Student: What surface does this nanobody cover on its target, a pentatricopeptide repeat-containing protein from Sesamum?

The target sequence is MRELGLMRDLLSYNHVLGLYASDGRYKDAVATFDEMLKSLIKPDDSTFKSLGIILLKCGVPKNAIEKLELIRKEDTERGLQAWTSTLSSVIDMDDDVTDDDV

The starting nanobody is QVQLVESGGGLVQAGGSLRLSCAASGSTDSILNMGWYRQAPGKQRDFLAVIIFDDITIYADSVKGRFTISRDNAKNTAYLQMNSLKVEDTAVYYCAAILSSGSTTFYWGQGTQVTVSS

In silico complex, binder last:
């Protein structure tokens, strides 16, 4: 995703994430979220609303998403780890493990 | 390097139960989550359940209420209790683990066959 230098703020990331979520481009959405975190852009409630829509469409029940959000509100780091792990698990981002150097 | 070995698969009648086990060995200290997936012939792999931090469990809608994931930290082993099995649950079942926070890198087991006969 070597996009324009214009994807460096929270609003731009949230906008693109919302478009990918609505278009059913879930792998692209998760990749966008990963790029957001690596760029040290702090996600907000709008970010997690879009991610929650993705999880719903992927078959995760609403009460599980509410649990993830509650954890995030109580402990930001633990919540972020739980959200990221859940997204990775249910979207099946990469079924090939990067091989270790032998 | 982590190795995952599934066991407990086999043939079972519809309505029956099976308990799958996934034993992790090697560099298990940093396992963040363990999860279960399945793949039926001619279909894409489906997410079933994941346990995160040993206390957060998430299930796919299709198995909620019938399947239960759990983990025994002392044995580095995850379990999938499968009840009220249906013919459409027939598949190869895979265990997976993520070893680092926020990573998309998975370690996969080799799979165990579950066959549900009517």
């Amino acid at each position: 995703m070597r996009e324009l230098g214009l994807m460096r703020d929270l609003l731009s990331y949230n906008h693109v994430l919302g478009l990918y979520a609505s278009d059913g481009r879930y792998k692209d959405a998760v990749a966008t979220f990963d790029e957001m975190l690596k760029s040290l852009i702090k996600p907000d409630d709008s970010t997690f609303k879009s991610l929650g829509i993705i999880l719903l469409k992927c078959g995760v029940p609403k009460n599980a998403i509410e649990k993830l959000e509650l954890i995030r509100k109580e402990d930001t780091e633990r919540g972020l780890q739980a959200w990221t792990s859940t997204l990775s698990s249910v979207i099946d981002m990469d079924d090939d493990v990067t091989d270790d150097d032998v | 390097q982590v190795q995952l070995v599934e066991s407990g698969g086999g043939l079972v009648q519809a309505g029956g139960s099976l308990r799958l086990s996934c034993a992790a060995s090697g560099s298990t200290d940093s396992i963040l989550n363990m999860g279960w997936y399945r793949q039926a012939p001619g279909k894409q792999r489906d997410f079933l359940a994941v346990i995160i931090f040993d206390d957060i469990t998430i299930y796919a809608d299709s198995v909620k209420g019938r399947f239960t994931i759990s983990r025994d930290n002392a044995k580095n082993t995850a379990y999938l209790q499968m009840n009220s099995l249906k013919v459409e649950d027939t598949a190869v079942y895979y265990c997976a683990a993520i070893l680092s926070s926020g990573s998309t890198t998975f370690y996969w087991g080799q799979g165990t066959q579950v066959t549900v006969s009517s």

Tutor: It covers a mostly helical face and the adjoining loops. Target V60, L68, I71 and V90 offer nonpolar surface, S85, T86, S88 and S89 form a small polar stretch, and R78, D92 and D95 bring charge. The nanobody uses both its CDR loops and its framework, numbered here sequentially along the chain. All structures and binding effects we discuss are model predictions, not experimental results.

Student: Each round modifies the baseline, the best design so far. What does Y107F do in CDR3?

Tutor: Computed binding is essentially unchanged, so the baseline stays. Neither ring makes a lasting contact with the target, which may be why removing the hydroxyl matters so little.

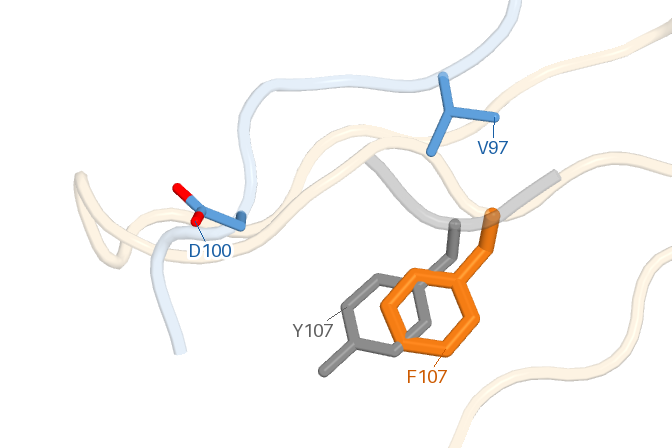
Y107F near target V97 and D100, with the old side chain gray, the new one orange and target residues blue. Here and below, any dashes link polar atoms that lie close in one sampled model; the text goes by what most predictions agree on, which may be fewer bonds.

Student: What about F53W in CDR2?

Tutor: It ranks lower and is dropped. Phenylalanine lies against target R78 and Q81, while tryptophan lies against R78 and A82. Binder F106 gains contact with target D92, but binder R45 loses its salt bridge to that residue. The larger ring may shift how the nanobody sits.

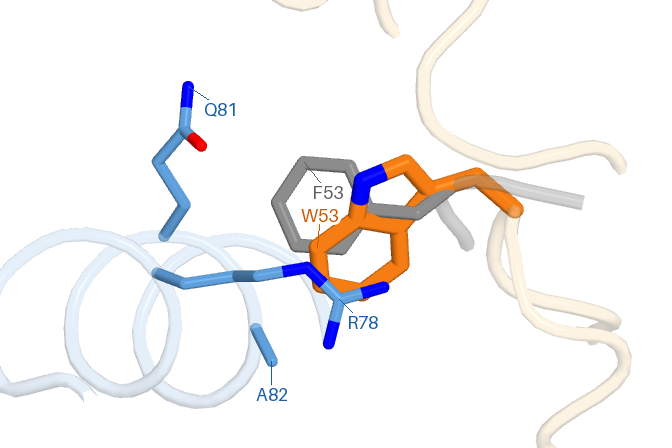
F53W with target R78, Q81 and A82.

Student: And I52S/S101N?

Tutor: Computed binding goes down sharply, and the model cannot place the nanobody reliably. In the baseline, CDR2's I52 rests on target A82 and S85, and CDR3's S101 on Q81. Serine would remove much of the nonpolar surface at 52, but either substitution could be responsible.

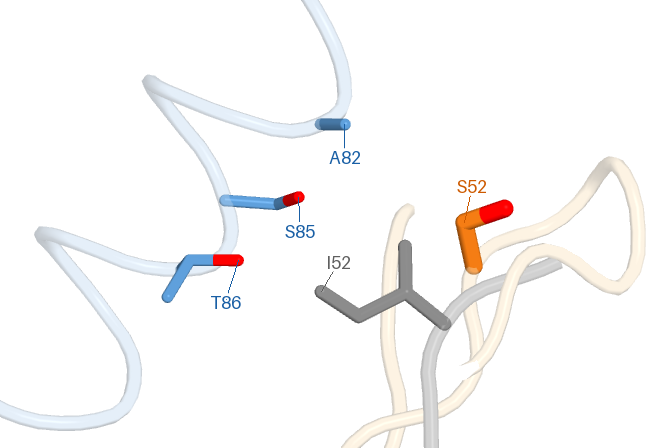
I52S with target A82, S85 and T86.

Student: How does L32A fare in CDR1?

Tutor: It ranks far lower, with no dependable binding position. Leucine only grazes target S85, so its contacts don't explain the loss. Its bulk may support the shape of the binder's loops.

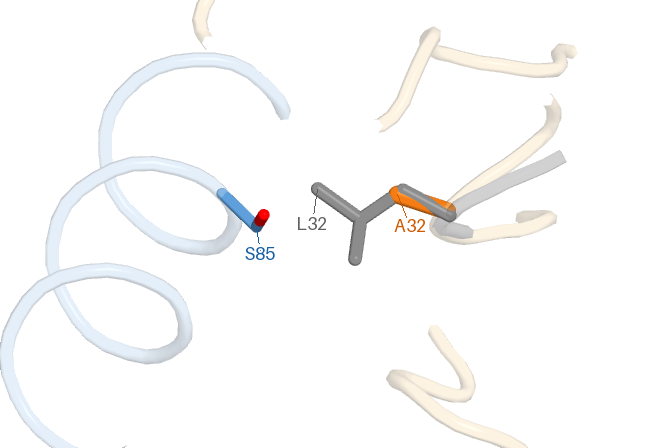
L32A with target S85.

Student: What happens with V50E/S101L/T104I?

Tutor: Computed binding falls steeply, and the arrangement of the complex becomes uncertain. Originally, CDR2's V50 brushes target S89, binder S101 meets Q81, and CDR3's T104 lightly touches S88, M93 and D94. Burying a charge at 50 could be costly, though the three effects cannot be separated.

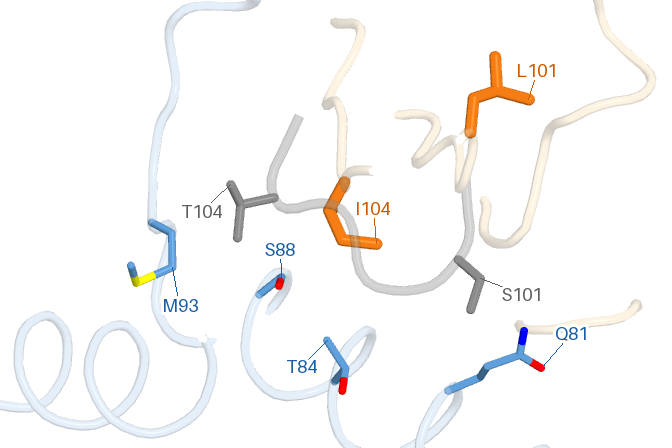
T104I and S101L laid onto the baseline's pose, with target Q81, T84, S88 and M93.

Student: What does N33D/T104V do?

Tutor: This pair ranks much lower, again without a trustworthy placement. CDR1's N33 hydrogen-bonds to target S85 and S89. Aspartate would put a charge there and give up the amide's donor ability, while valine removes the hydroxyl at binder 104. Either might hurt.

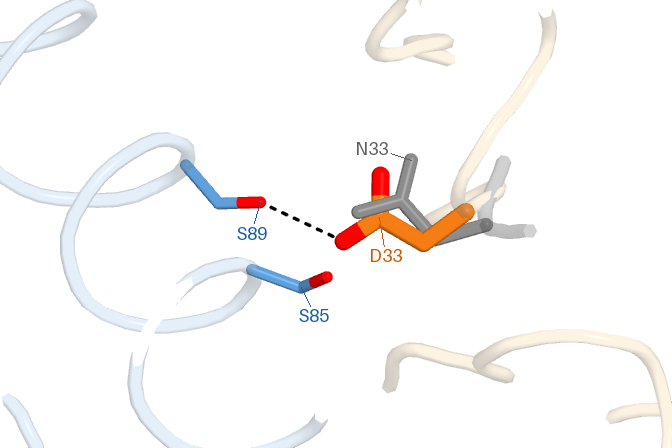
N33D with target S85 and S89.

Student: And I58L/T105R?

Tutor: Computed binding goes down a long way. CDR2's I58 nestles against target V60, L68 and T86, whereas leucine keeps only a faint touch on T86. The salt bridge from binder R45 to target D92 also disappears. Neither residue at CDR3 position 105 holds a target contact, so I suspect leucine's different branching fits poorly, although it isn't tested alone.

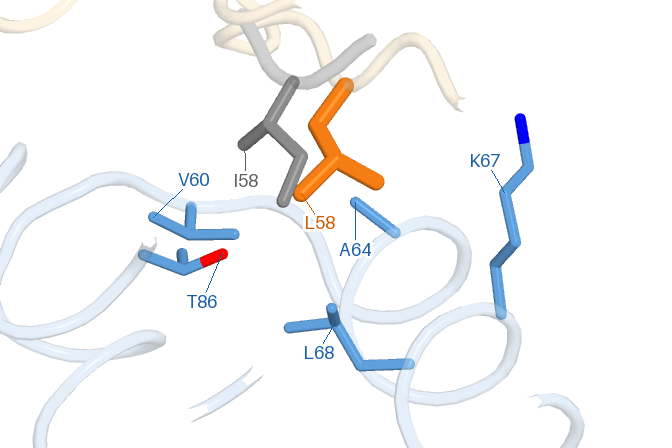
I58L with target V60, A64, K67, L68 and T86.

Student: What comes of I56L/F106K?

Tutor: It ranks higher and replaces the starting design as the baseline. In CDR2, leucine keeps isoleucine's contact with target I71 and adds K67. In CDR3, phenylalanine lay against target S88 and S89; lysine retains the S89 contact and hydrogen-bonds to the backbone of S88 and I91. An amine on a flexible chain suits exposed carbonyls where a helix ends, but the gain belongs to the pair.

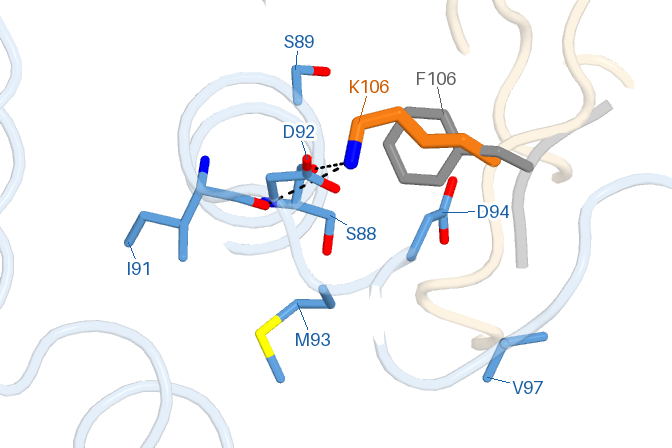
F106K with target S88, S89, I91, D92, M93, D94 and V97.

Student: What about N33A on that baseline?

Tutor: Computed binding goes up, and the substitution is kept. Alanine gives up the hydrogen bonds to target S85 and S89 and only skims S85. Meanwhile, binder I98 gains contact with S85, binder T104 reaches target D34, and binder T105 hydrogen-bonds to target D95, though binder K106 leaves S89. The smaller residue may let CDR3 settle closer. Aspartate, tried earlier, would not have freed that room.

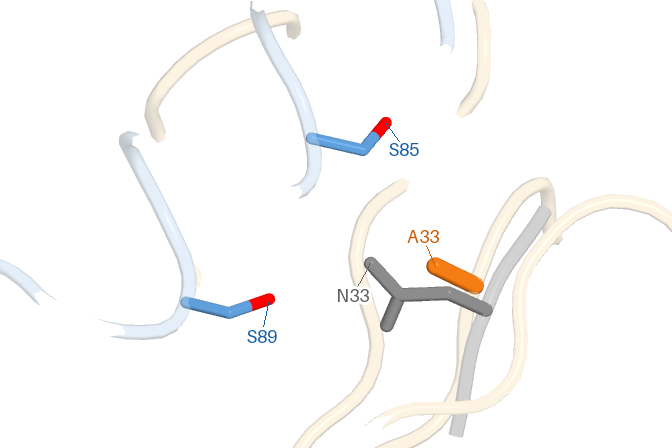
N33A with target S85 and S89.

Student: How does K106H compare?

Tutor: It ranks far lower, so lysine stays. In this baseline, lysine hydrogen-bonds to the backbone of target S88 and I91 and forms a salt bridge with D96, while its own backbone bonds to D96 and V97. Histidine merely brushes S88, and binder T104 and T105 lose hold of target D34 and D95. Shorter and mostly neutral, histidine probably lacks the reach and charge this spot favors.

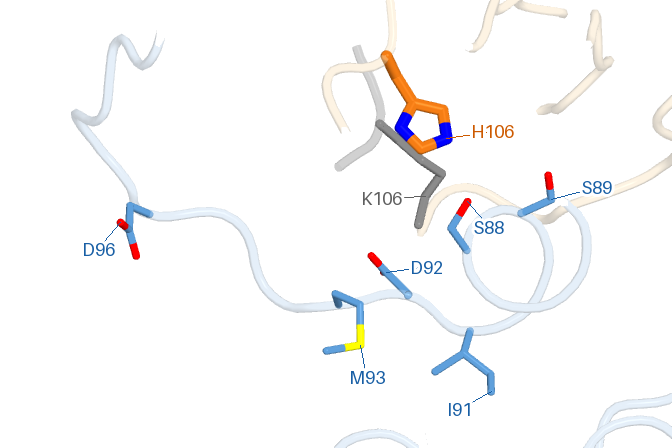
K106H with target S88, S89, I91, D92, M93 and D96.

Student: What does D54E/I98L/T104N do?

Tutor: Computed binding goes up, and all three enter the baseline. CDR2 position 54 has no persistent target contact either way, and leucine at CDR3 position 98 covers target S85 and S88 as isoleucine did. Threonine at 104 simply rested on target D34; asparagine hydrogen-bonds to both D34 and S88. Its amide, able to donate and accept, is a plausible but unisolated source of the gain. That gain comes despite binder L32 loosening from target Q81 and binder T105 leaving D95.

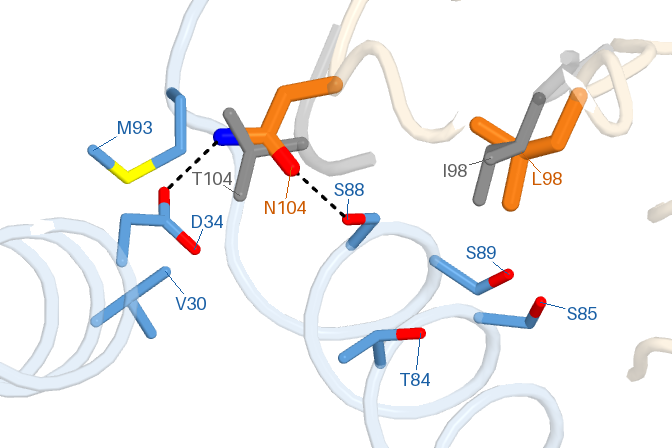
T104N and I98L with target V30, D34, T84, S85, S88, S89 and M93.

Student: And T57R in CDR2?

Tutor: It ranks about level, so the baseline keeps threonine. The backbone hydrogen bond from binder T57 to target K67 goes, and arginine finds no stable partner, while binder I52 gains contact with target T86. These changes may offset each other.

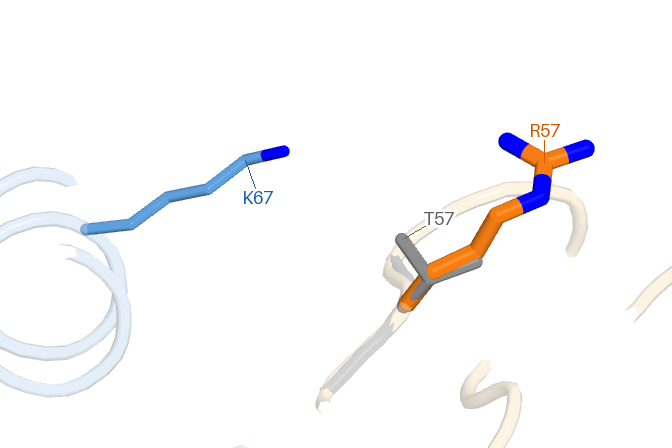
T57R with target K67.

Student: What happens with I52H/F53D?

Tutor: Computed binding goes down heavily. Binder I52 sat against target A82 and S85, and F53 against R78, Q81 and A82. Histidine only grazes Q81, A82 and S85, and aspartate hardly reaches R78 despite their opposite charges. Binder L32 gains contact with Q81 and S85, but the hydrogen bonds from binder T57 to target K67 and binder N104 to target D34 vanish. This patch seems to prefer well-fitted nonpolar side chains.

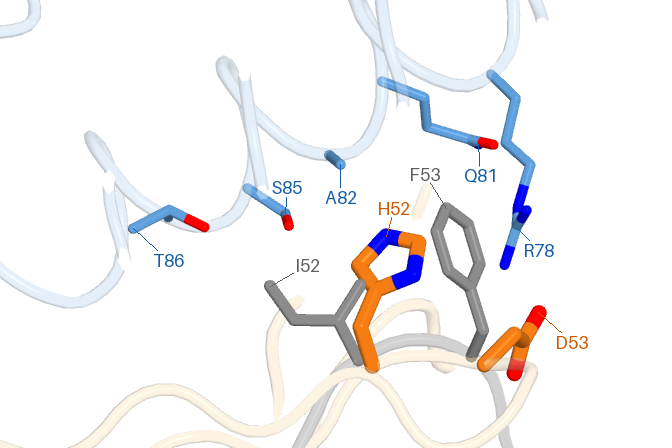
I52H and F53D with target R78, Q81, A82, S85 and T86.

Student: How about V50Y/L56I?

Tutor: The variant ranks far lower, and its placement is unreliable. In the baseline, binder V50 sits against target S89 and binder L56 against I71. Isoleucine at 56 was compatible with the starting complex, so crowding by tyrosine is the likelier cause, though that is an inference.

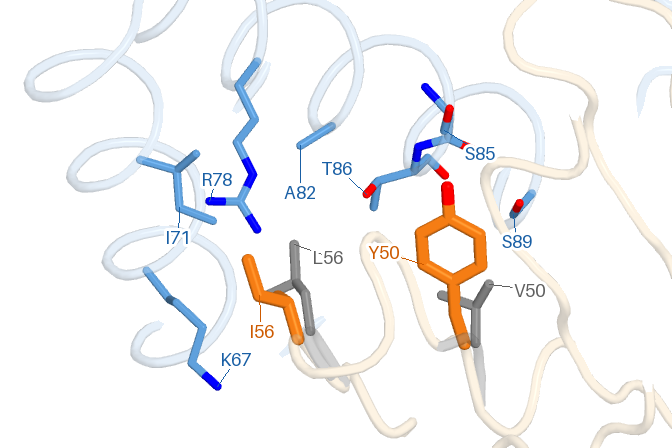
V50Y and L56I with target K67, I71, R78, A82, S85, T86 and S89.

Student: What does L32V do?

Tutor: Computed binding goes down, so leucine remains. Both residues only brush target Q81 and S85, yet the backbone bond from binder T57 to target K67 is lost. As with alanine, a smaller side chain may support the loops less well; the direct contacts offer no explanation.

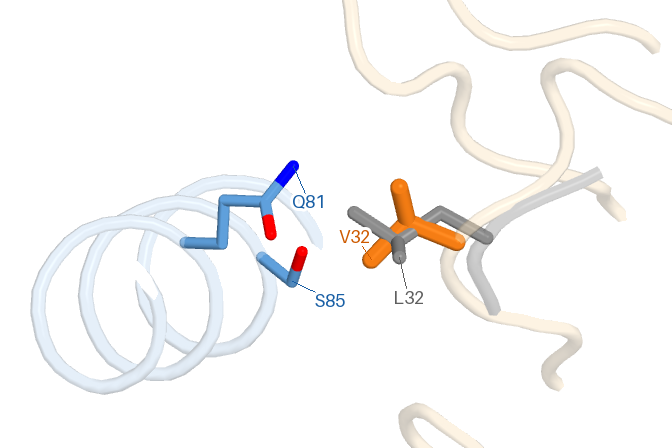
L32V with target Q81 and S85.

Student: And V50R/F53S/N104Y?

Tutor: It ranks much lower, with no reliable docking position. The substitutions put a long, charged residue beside target S89, remove the ring against R78, Q81 and A82, and replace the amide bonded to D34 and S88. Any of them could contribute.

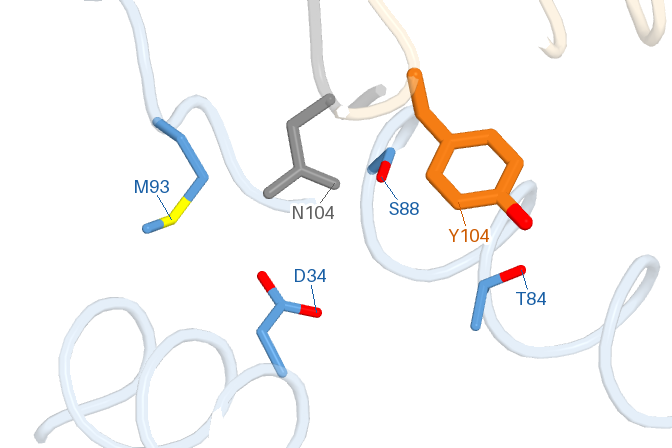
N104Y laid onto the baseline's pose, with target D34, T84, S88 and M93.

Student: Which design comes out best overall?

Tutor: The one carrying N33A/D54E/I56L/I98L/T104N/F106K. It ranks far higher than the start, and its interface is predicted with confidence.

Its sequence is QVQLVESGGGLVQAGGSLRLSCAASGSTDSILAMGWYRQAPGKQRDFLAVIIFEDLTIYADSVKGRFTISRDNAKNTAYLQMNSLKVEDTAVYYCAALLSSGSNTKYWGQGTQVTVSS

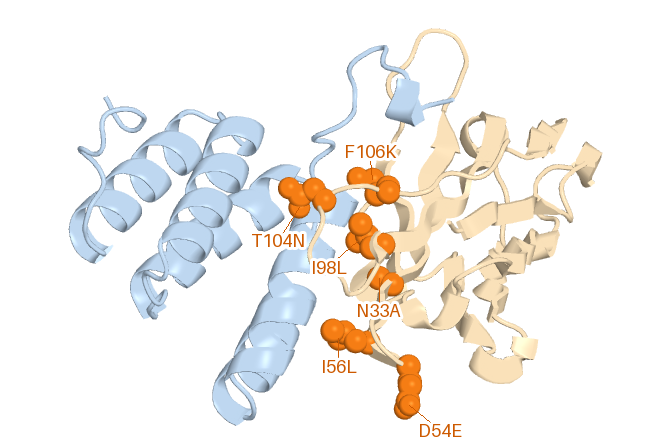
The whole final complex, with the target pale blue, the binder pale orange and side chains that differ from the start as orange spheres.

Student: So what does this target want from a binder?

Tutor: The predictions favor close nonpolar contact along its helices. Binder F53 covers target R78, Q81 and A82, with binder I52 on A82 and S85. Binder L56 meets target I71, and binder I58 meets A64, L68 and T86. Around target S85 to V90, the binder supplies Y37, F47, V50 and L98, and Y37 also hydrogen-bonds to the S89 backbone. The backbones of binder T57 and D61 bond to target K67 and G59.

In CDR3, the predictions favor polar side chains that can reach their partners: asparagine at 104 for target D34 and S88, and lysine at 106 for the S88 backbone. In CDR1, they favor a small alanine at 33 and a full leucine at 32.

They argue against shrinking binder 32, tryptophan at 53 and histidine at 106. Charged or bulky residues at 50, polar ones at 52 and 53, leucine at 58 and larger or less polar ones at 104 also look unfavorable, but that evidence comes only from combined substitutions.